Scientist: What surface does this nanobody cover on its target, a HutD-family protein from Kutzneria? Here are the sequences.

Target: MRAGEHRSVPWRNGGGRTREIAVRGAGTDFDWRLSLAEVERDGPFSVFEGHERIITVVRGAGMELTVDGQRHVVRPHEPFRFAGGSRTGCRLLAGPVVNLNVMSRDGAAVSVGVPAELGGGTVAVVVLDGEVSVGGERLGPFDVALLSEEPGTRVVAVSPNPVVAVVRLPSPPAA

Starting binder: DVQLVESGGGLVQPGGSLRLSCAASESNFRRRTMAWYRQGPGEQRELVAVIEKNGYPSYADSVKGRFTISRDNAKNMVYLLMSNLRPEDTAVYYCNRLFHDPWGQGTQVTVSS

Folding the sequences together gives this model.
């Protein structure tokens, strides 16, 4: 993704399983990856050695993750960070969920809240509820705006009280 | 503070139906994901059904296809329509915000022949 570019990725065409929304890098040696995935049954998650993973439940009642033997309740709209190399299993609390997955080698951040002016390092905005406008384009639930890392792009509420997830990459370490 | 009043429980034969109601006291109800839980004799409280603020429902496997959760945001009400009831559904039923305290009194559902 080049600076000054952004594009929208609608959810509805996916209809189902897992959709890779964005990736930087190649193959299994990617720098970061963004996806939306339906989890319809209990079971193990894939291992991503060398990456940190942040899961956010964006639809459904939530899940319990067992990460290297430790149980964690993952509530809707509360991002949960864990090592991608961990042995991870999922138990659904009450039916299927849709997860926003952020995997990164050098770290990432996900925040959930009301629309606001976006800070530096923002790479994606995911609509969790309601409607917003980004760069003049109207987005609804589970639509994604992929952004350059320039600050100053604004997410504008279109419906009352929308909720978004903002995905940021921290500044790279100085060389 | 949220006050929650459950009602509509009772004694019913297997295969019967009941409709539970939950009155919530607060105007911020429209912003909340709401849930029904149940607690059977000697058991822990378990999640039964969830409804998101936009009306999207989710169900535990044990009740899917038999129970329907709904909400009326204008009246600050949540409902649970229970159909094809079984003795295993016997419990005190509670509504609440998903993952929150405190609890109301609940409403007893007893399924017995």
């Amino acid at each position: 993704m080049r600076a000054g570019e952004h594009r929208s990725v609608p959810w509805r065409n996916g209809g189902g399983r897992t959709r890779e929304i964005a990736v930087r890098g190649a193959g299994t040696d990617f720098d970061w990856r963004l996806s939306l995935a339906e989890v319809e049954r209990d079971g193990p998650f894939s291992v991503f050695e060398g990456h940190e993973r942040i899961i956010t439940v964006v639809r459904g009642a939530g899940m319990e993750l067992t990460v290297d033997g430790q149980r964690h309740v993952v509530r809707p709209h509360e991002p949960f960070r864990f090592a991608g190399g961990s042995r991870t299993g999922c138990r659904l609390l009450a039916g299927p969920v849709v997860n926003l997955n952020v995997m990164s080698r050098d770290g990432a951040a996900v925040s959930v809240g009301v629309p606001a002016e976006l800070g530096g390092g923002t790479v994606a905005v995911v609509v969790l509820d309601g409607e917003v406008s980004v760069g003049g384009e109207r987005l609804g639930p589970f639509d994604v705006a992929l952004l350059s890392e320039e600050p100053g792009t604004r997410v504008v509420a279109v419906s009352p009280n929308p909720v978004v997830a903002v995905v940021r990459l921290p500044s790279p370490p100085a060389a | 503070d949220v006050q929650l009043v459950e009602s509509g429980g009772g004694l019913v034969q297997p295969g019967g139906s009941l409709r539970l109601s939950c009155a919530a006291s607060e105007s911020n109800f429209r912003r909340r994901t709401m849930a029904w839980y149940r607690q059977g004799p000697g058991e822990q409280r378990e999640l039964v059904a969830v409804i998101e603020k936009n009306g999207y429902p989710s169900y535990a496997d044990s009740v899917k296809g038999r129970f329907t959760i709904s909400r009326d945001n204008a009246k600050n009400m949540v409902y649970l329509l229970m159909s094809n009831l079984r003795p295993e559904d016997t419990a005190v039923y509670y509504c609440n915000r998903l993952f929150h305290d405190p609890w109301g009194q609940g409403t007893q559902v007893t399924v017995s022949s």

Colleague: It covers a patch of strands and loops that mixes small and hydrophobic residues with charged ones, mainly using CDR2 and CDR3. Numbering is sequential along each chain, with no antibody scheme. All the structures and binding effects here are computed predictions, not laboratory measurements. Each round mutates the baseline, meaning the best design so far.

Scientist: Would Lys53 to Arg, together with Asp101 to Glu, disrupt binding?

Colleague: No, predicted binding improves greatly, and both enter the baseline. In CDR2, Arg53 keeps lysine's packing and salt bridge with the target's Asp129, and its broader guanidinium group allows an added hydrogen bond to the backbone of Asn161. Position 101 in CDR3 has no steady contact either way. Arginine is the likelier cause, though the pair isn't separated.

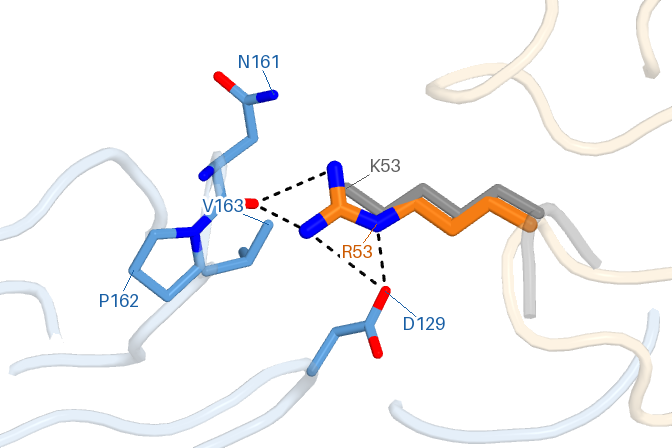
Lys53 to Arg near target Asp129 and Asn161, with the old side chain gray, the new one orange and target residues blue. These views use one predicted model apiece and draw its polar contacts as dashes; the text follows the consensus of the predictions, so the two can differ.

Scientist: How do Tyr56 to Phe and Phe99 to Ala together affect the favourability of binding?

Colleague: It drops sharply in the prediction, with no reliable pose. Tyr56 in CDR2 rests on the target's Arg59, while Phe99 in CDR3 lies against Val73, Arg75, Pro76 and Leu93. Removing that ring from a largely hydrophobic patch looks costly, but losing the tyrosine hydroxyl could contribute.

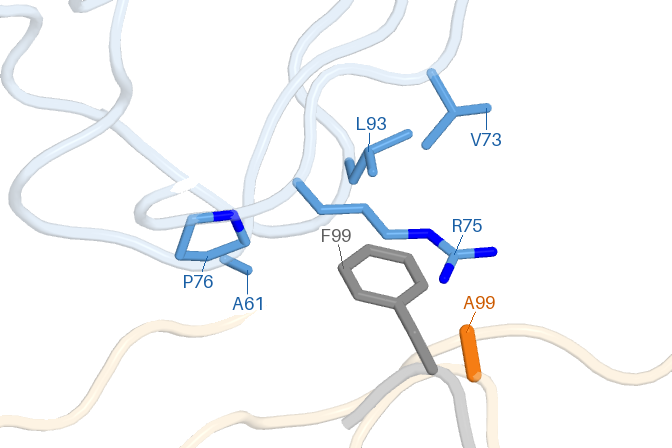
Phe99 to Ala, overlaid on the earlier pose, beside target Val73, Arg75, Pro76 and Leu93.

Scientist: What would you anticipate from Leu98 to Val?

Colleague: A large predicted decline, without a dependable docking arrangement. Leu98 in CDR3 touches the target's Ala61 and Pro76. Valine is shorter and branches nearer the backbone, so it may fit poorly among this baseline's residues.

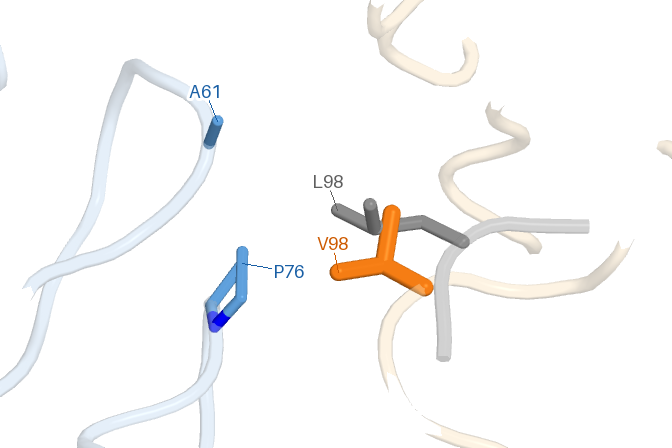
Leu98 to Val beside target Ala61 and Pro76.

Scientist: How would you categorise Ser58 to His?

Colleague: As strongly affinity-reducing in the model, which cannot place the binder with confidence. Ser58 in CDR2 only grazes the target's Gly60, Ala61, Ala94 and Pro96. I infer that the gap is too narrow for an imidazole ring.

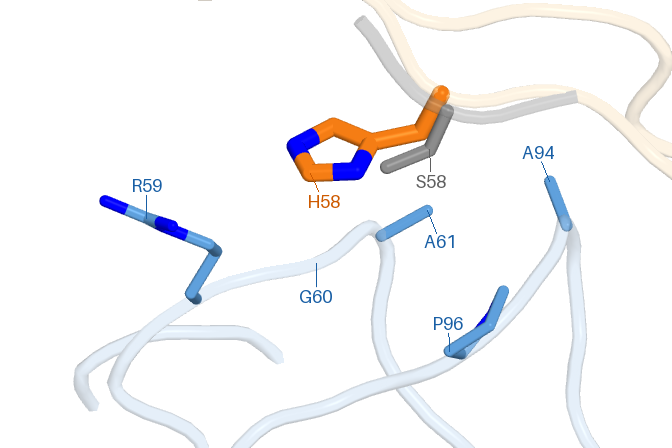
Ser58 to His near target Gly60, Ala61, Ala94 and Pro96.

Scientist: If the baseline acquires Val50 to Ala, which way does binding move?

Colleague: Upward, by prediction, so Ala50 is kept. Val50 in CDR2 presses against the target's Ala61, whereas alanine just brushes it. Less contact doesn't itself explain a gain, but the smaller side chain may relieve crowding.

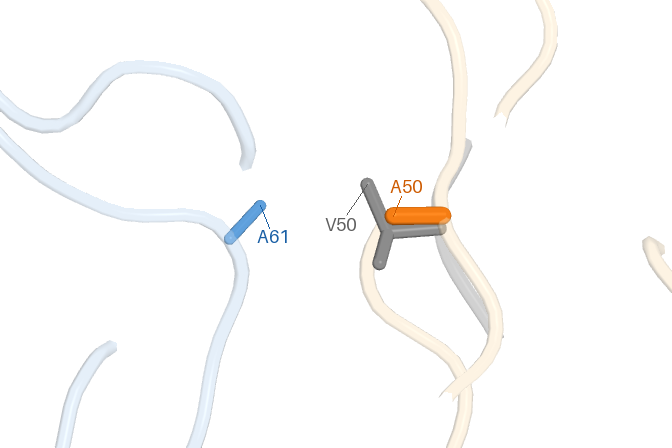
Val50 to Ala beside target Ala61.

Scientist: Does Phe99 to Asn improve or worsen binding?

Colleague: It is predicted to worsen it. Asparagine gives up the ring's contacts with the target's Val73, Pro76 and Leu93 and hardly reaches Arg75. The binder's Leu98 gains a backbone hydrogen bond to Arg75 but leaves Ala61. A small polar group seems a poor cover for this patch.

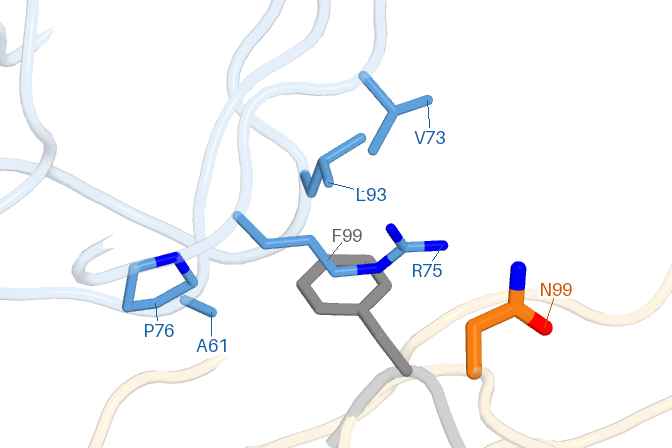
Phe99 to Asn near target Val73, Arg75, Pro76 and Leu93.

Scientist: Would Glu52 to Tyr with Phe99 to Leu disrupt binding?

Colleague: Yes, severely in the model, leaving no trustworthy pose. Glu52 in CDR2 lies against the target's Arg59 and hydrogen-bonds to the backbone of Gly60. Tyrosine replaces its negative charge with a bulky ring, while leucine removes the aromatic surface at 99. Either could be responsible.

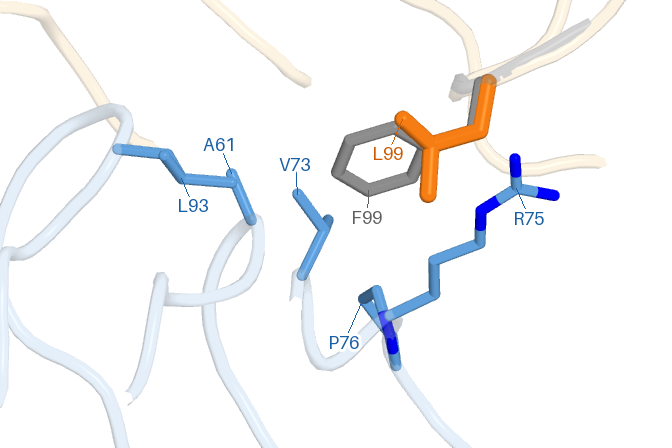
Phe99 to Leu, overlaid on the earlier pose, near target Val73, Arg75, Pro76 and Leu93.

Scientist: What does Tyr59 to Gln do to the favourability of binding?

Colleague: It is essentially unaffected in the prediction, so the baseline keeps tyrosine. This CDR2 residue makes a backbone-to-backbone hydrogen bond with the target's Gly95. Glutamine preserves it and adds one to Ala94. Main-chain bonding probably explains why the side chain matters little here.

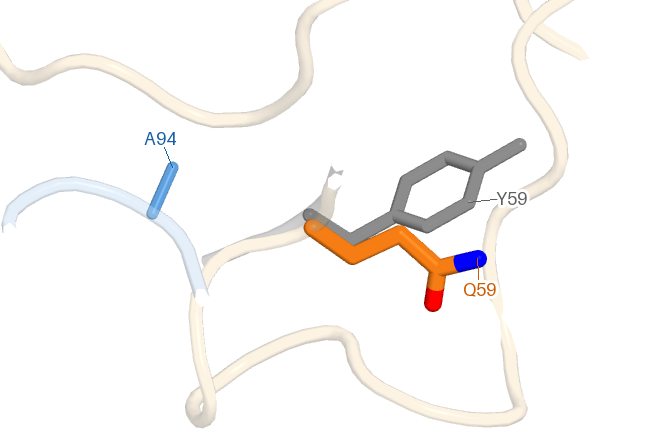
Tyr59 to Gln beside target Ala94.

Scientist: What do you expect from Ser58 to Tyr?

Colleague: A steep decline in predicted binding, with the binder's placement uncertain. Serine sits lightly against the target's Gly60, Ala61 and Ala94. Tyrosine retains a hydroxyl but fares as histidine does, which points to bulk as the problem.

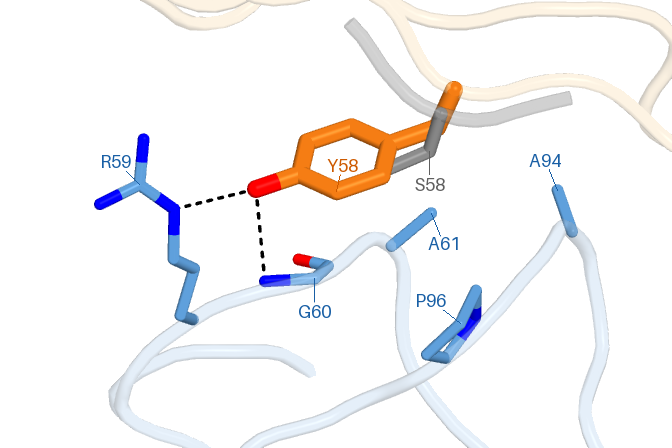
Ser58 to Tyr near target Gly60, Ala61 and Ala94.

Scientist: Which category fits Arg53 to Leu combined with Tyr56 to Lys?

Colleague: Strongly affinity-reducing, as modelled, and no convincing complex emerges. Leucine cannot make arginine's salt bridge with the target's Asp129 or its hydrogen bond to Asn161. Lysine puts a positive charge where tyrosine rests on the target's positive Arg59. Both look unfavourable, but their shares are unknown.

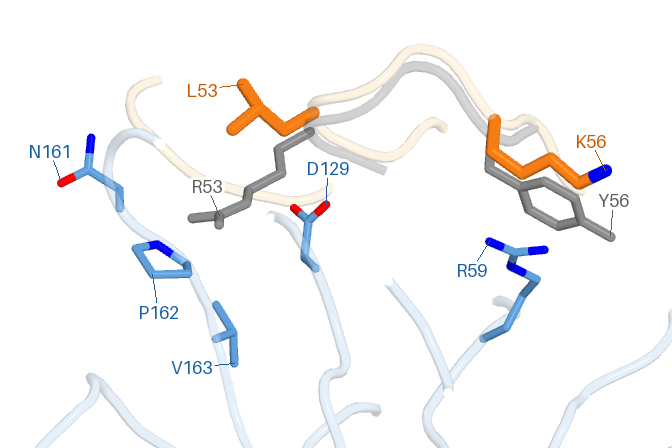
Arg53 to Leu and Tyr56 to Lys, overlaid on the earlier pose, near target Arg59, Asp129 and Asn161.

Scientist: Suppose the baseline takes Phe99 to Tyr. Where does binding go?

Colleague: Up, the model says, and Tyr99 is carried forward. The ring still covers the target's Val73, Arg75, Pro76 and Leu93, and now also touches Ala61 and hydrogen-bonds to its backbone. The hydroxyl appears to find a polar partner without sacrificing hydrophobic contact.

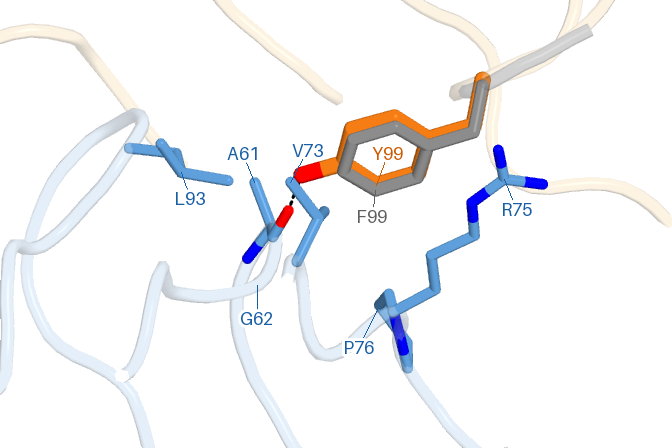
Phe99 to Tyr among target Ala61, Val73, Arg75, Pro76 and Leu93.

Scientist: Is Leu98 to Met better or worse for binding?

Colleague: Much worse, by prediction. Methionine contacts the target's Ala61 and Pro76 just as leucine does, though the binder's Tyr99 stops packing against Ala61. The longer, flexible chain may disturb its neighbour, but the contacts hardly account for so large a drop.

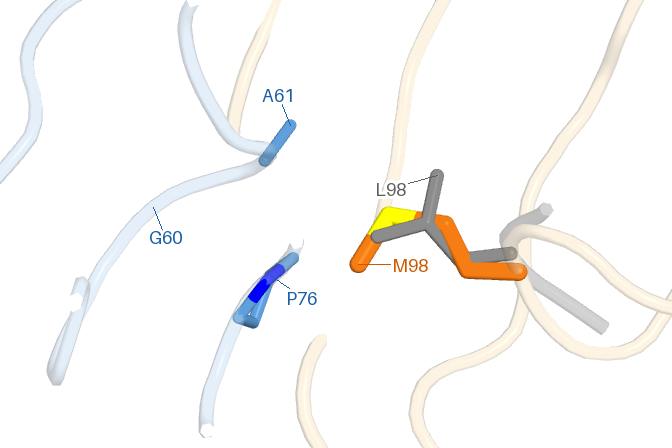
Leu98 to Met near target Gly60, Ala61 and Pro76.

Scientist: Would Arg31 to Gln disrupt binding?

Colleague: No, predicted binding looks undisturbed, and arginine stays in the baseline. Either residue at this CDR1 position leans on the target's Asn161, which suggests that the contact doesn't need a positive charge.

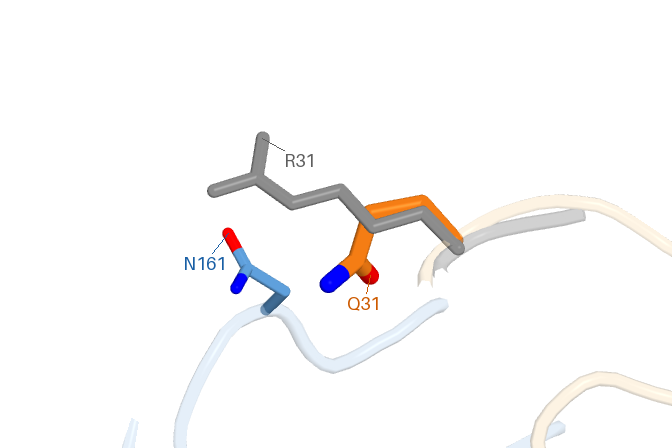
Arg31 to Gln beside target Asn161.

Scientist: How does the favourability of binding respond to Ala50 to Val plus Leu98 to Val?

Colleague: It falls a long way in the model, and the pose becomes unreliable. Ala50 skims the target's Ala61, and Leu98 contacts Ala61 and Pro76. This recreates the valine pair from the third round, now with Tyr99, so tyrosine apparently cannot rescue that combination.

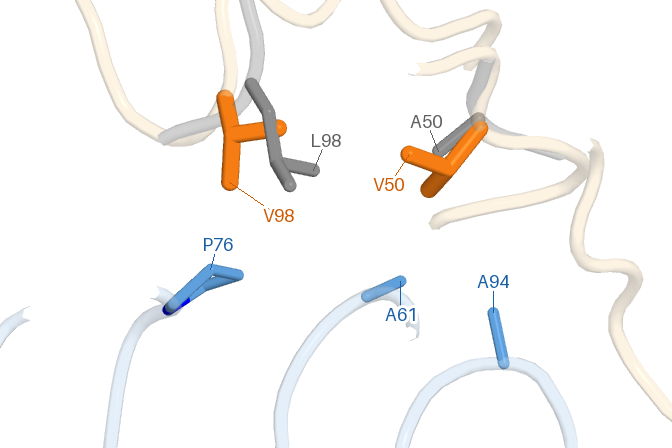
Ala50 to Val and Leu98 to Val, overlaid on the earlier pose, near target Ala61 and Pro76.

Scientist: What outcome would you anticipate for Tyr99 to Leu?

Colleague: A predicted decline. Leucine still touches the target's Arg75 and Leu93 and gains a backbone hydrogen bond to Arg75, but it loses Val73, Pro76 and both interactions with Ala61. Hydrophobicity alone seems insufficient, as this patch suits a broad, flat ring.

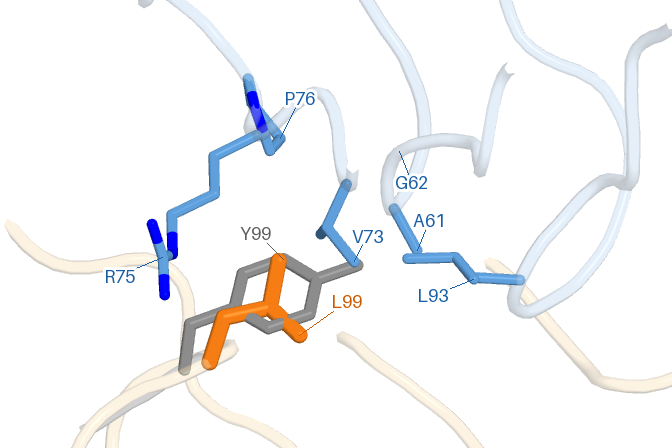
Tyr99 to Leu near target Ala61, Val73, Arg75, Pro76 and Leu93.

Scientist: How would you classify Leu98 to Pro?

Colleague: As heavily affinity-reducing in the prediction, with no well-defined pose. Proline replaces the side chain lying on the target's Ala61 and Pro76, restricts the backbone and removes its amide hydrogen. That could distort CDR3 right beside the binder's Tyr99.

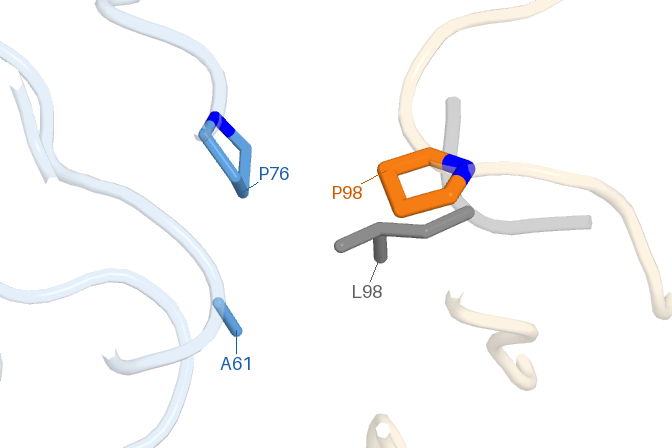
Leu98 to Pro beside target Ala61 and Pro76.

Scientist: If the baseline gains Glu52 to Arg and Leu98 to Val, which way does binding shift?

Colleague: Far downward, the model predicts, without settling on a pose. In this baseline Glu52 forms a salt bridge with the target's Arg59 and a hydrogen bond to the Gly60 backbone, so reversing its charge plausibly causes repulsion. Valine also alters the contact with Ala61 and Pro76, and this round alone can't divide the blame.

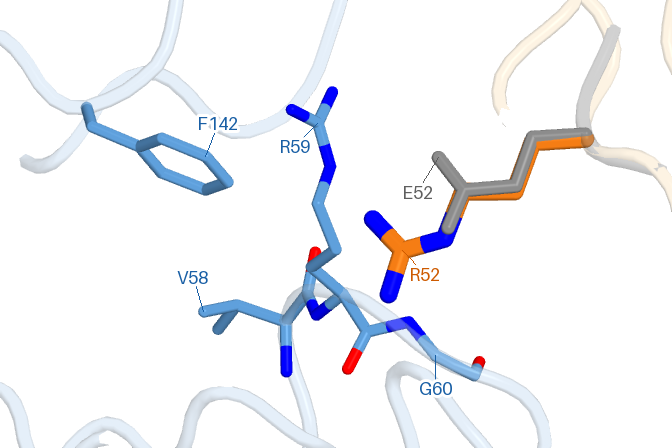
Glu52 to Arg, overlaid on the earlier pose, near target Arg59 and Gly60.

Scientist: Does Leu98 to Val by itself improve or worsen binding on this baseline?

Colleague: It improves predicted binding and is kept. Val98 leaves the target's Ala61, stays on Pro76, and both packs against Arg75 and makes a backbone hydrogen bond to it. The interface readjusts: the binder's Thr33 meets Pro76, Ala50 settles against Ala61, and Asn54 hydrogen-bonds to Asp129. Meanwhile its framework Leu47 loses Ala94, and Tyr99 loses its packing and hydrogen bond with Ala61.

The two preceding Val98 variants differ from this one only by Val50 or Arg52, so each of those is damaging in this setting. I infer that Val98 needs the room Ala50 leaves, which would also fit the third round.

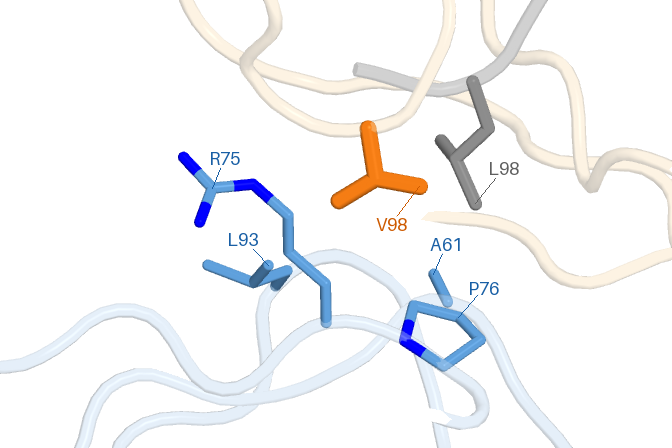
Leu98 to Val near target Ala61, Arg75, Pro76 and Leu93.

Scientist: Which design is best overall?

Colleague: That last one, carrying Val50 to Ala, Lys53 to Arg, Leu98 to Val, Phe99 to Tyr and Asp101 to Glu. It is predicted to bind far better than the start, with a confidently modelled interface.

Final binder: DVQLVESGGGLVQPGGSLRLSCAASESNFRRRTMAWYRQGPGEQRELVAAIERNGYPSYADSVKGRFTISRDNAKNMVYLLMSNLRPEDTAVYYCNRVYHEPWGQGTQVTVSS

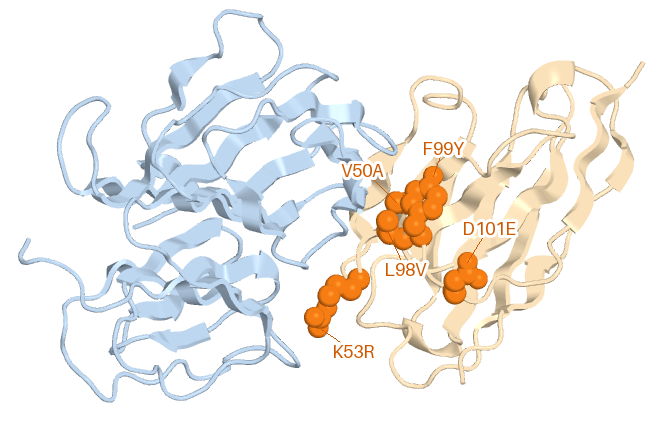
The final complex, with the target pale blue, the binder pale orange and side chains that differ from the start as orange spheres.

Scientist: So what does this target want from a binder?

Colleague: The predictions favour an aromatic ring at binder position 99, preferably tyrosine, over the target's Val73 and Leu93. Beside it they favour a compact valine at 98 against Arg75 and Pro76, provided position 50 is a small alanine facing Ala61.

In CDR2 they favour complementary charges: Glu52 for the target's Arg59, and Arg53 for Asp129 and the Asn161 backbone. Tyr56 also rests on Arg59, though it is never changed alone. Binder positions 31 and 59 each tolerate glutamine.

They disfavour rings in place of Ser58, a positive charge at 52, asparagine or leucine at 99, methionine or proline at 98, and valine at both 50 and 98. Those two positions are best chosen together, since a mutation's predicted effect can reverse when its surroundings change.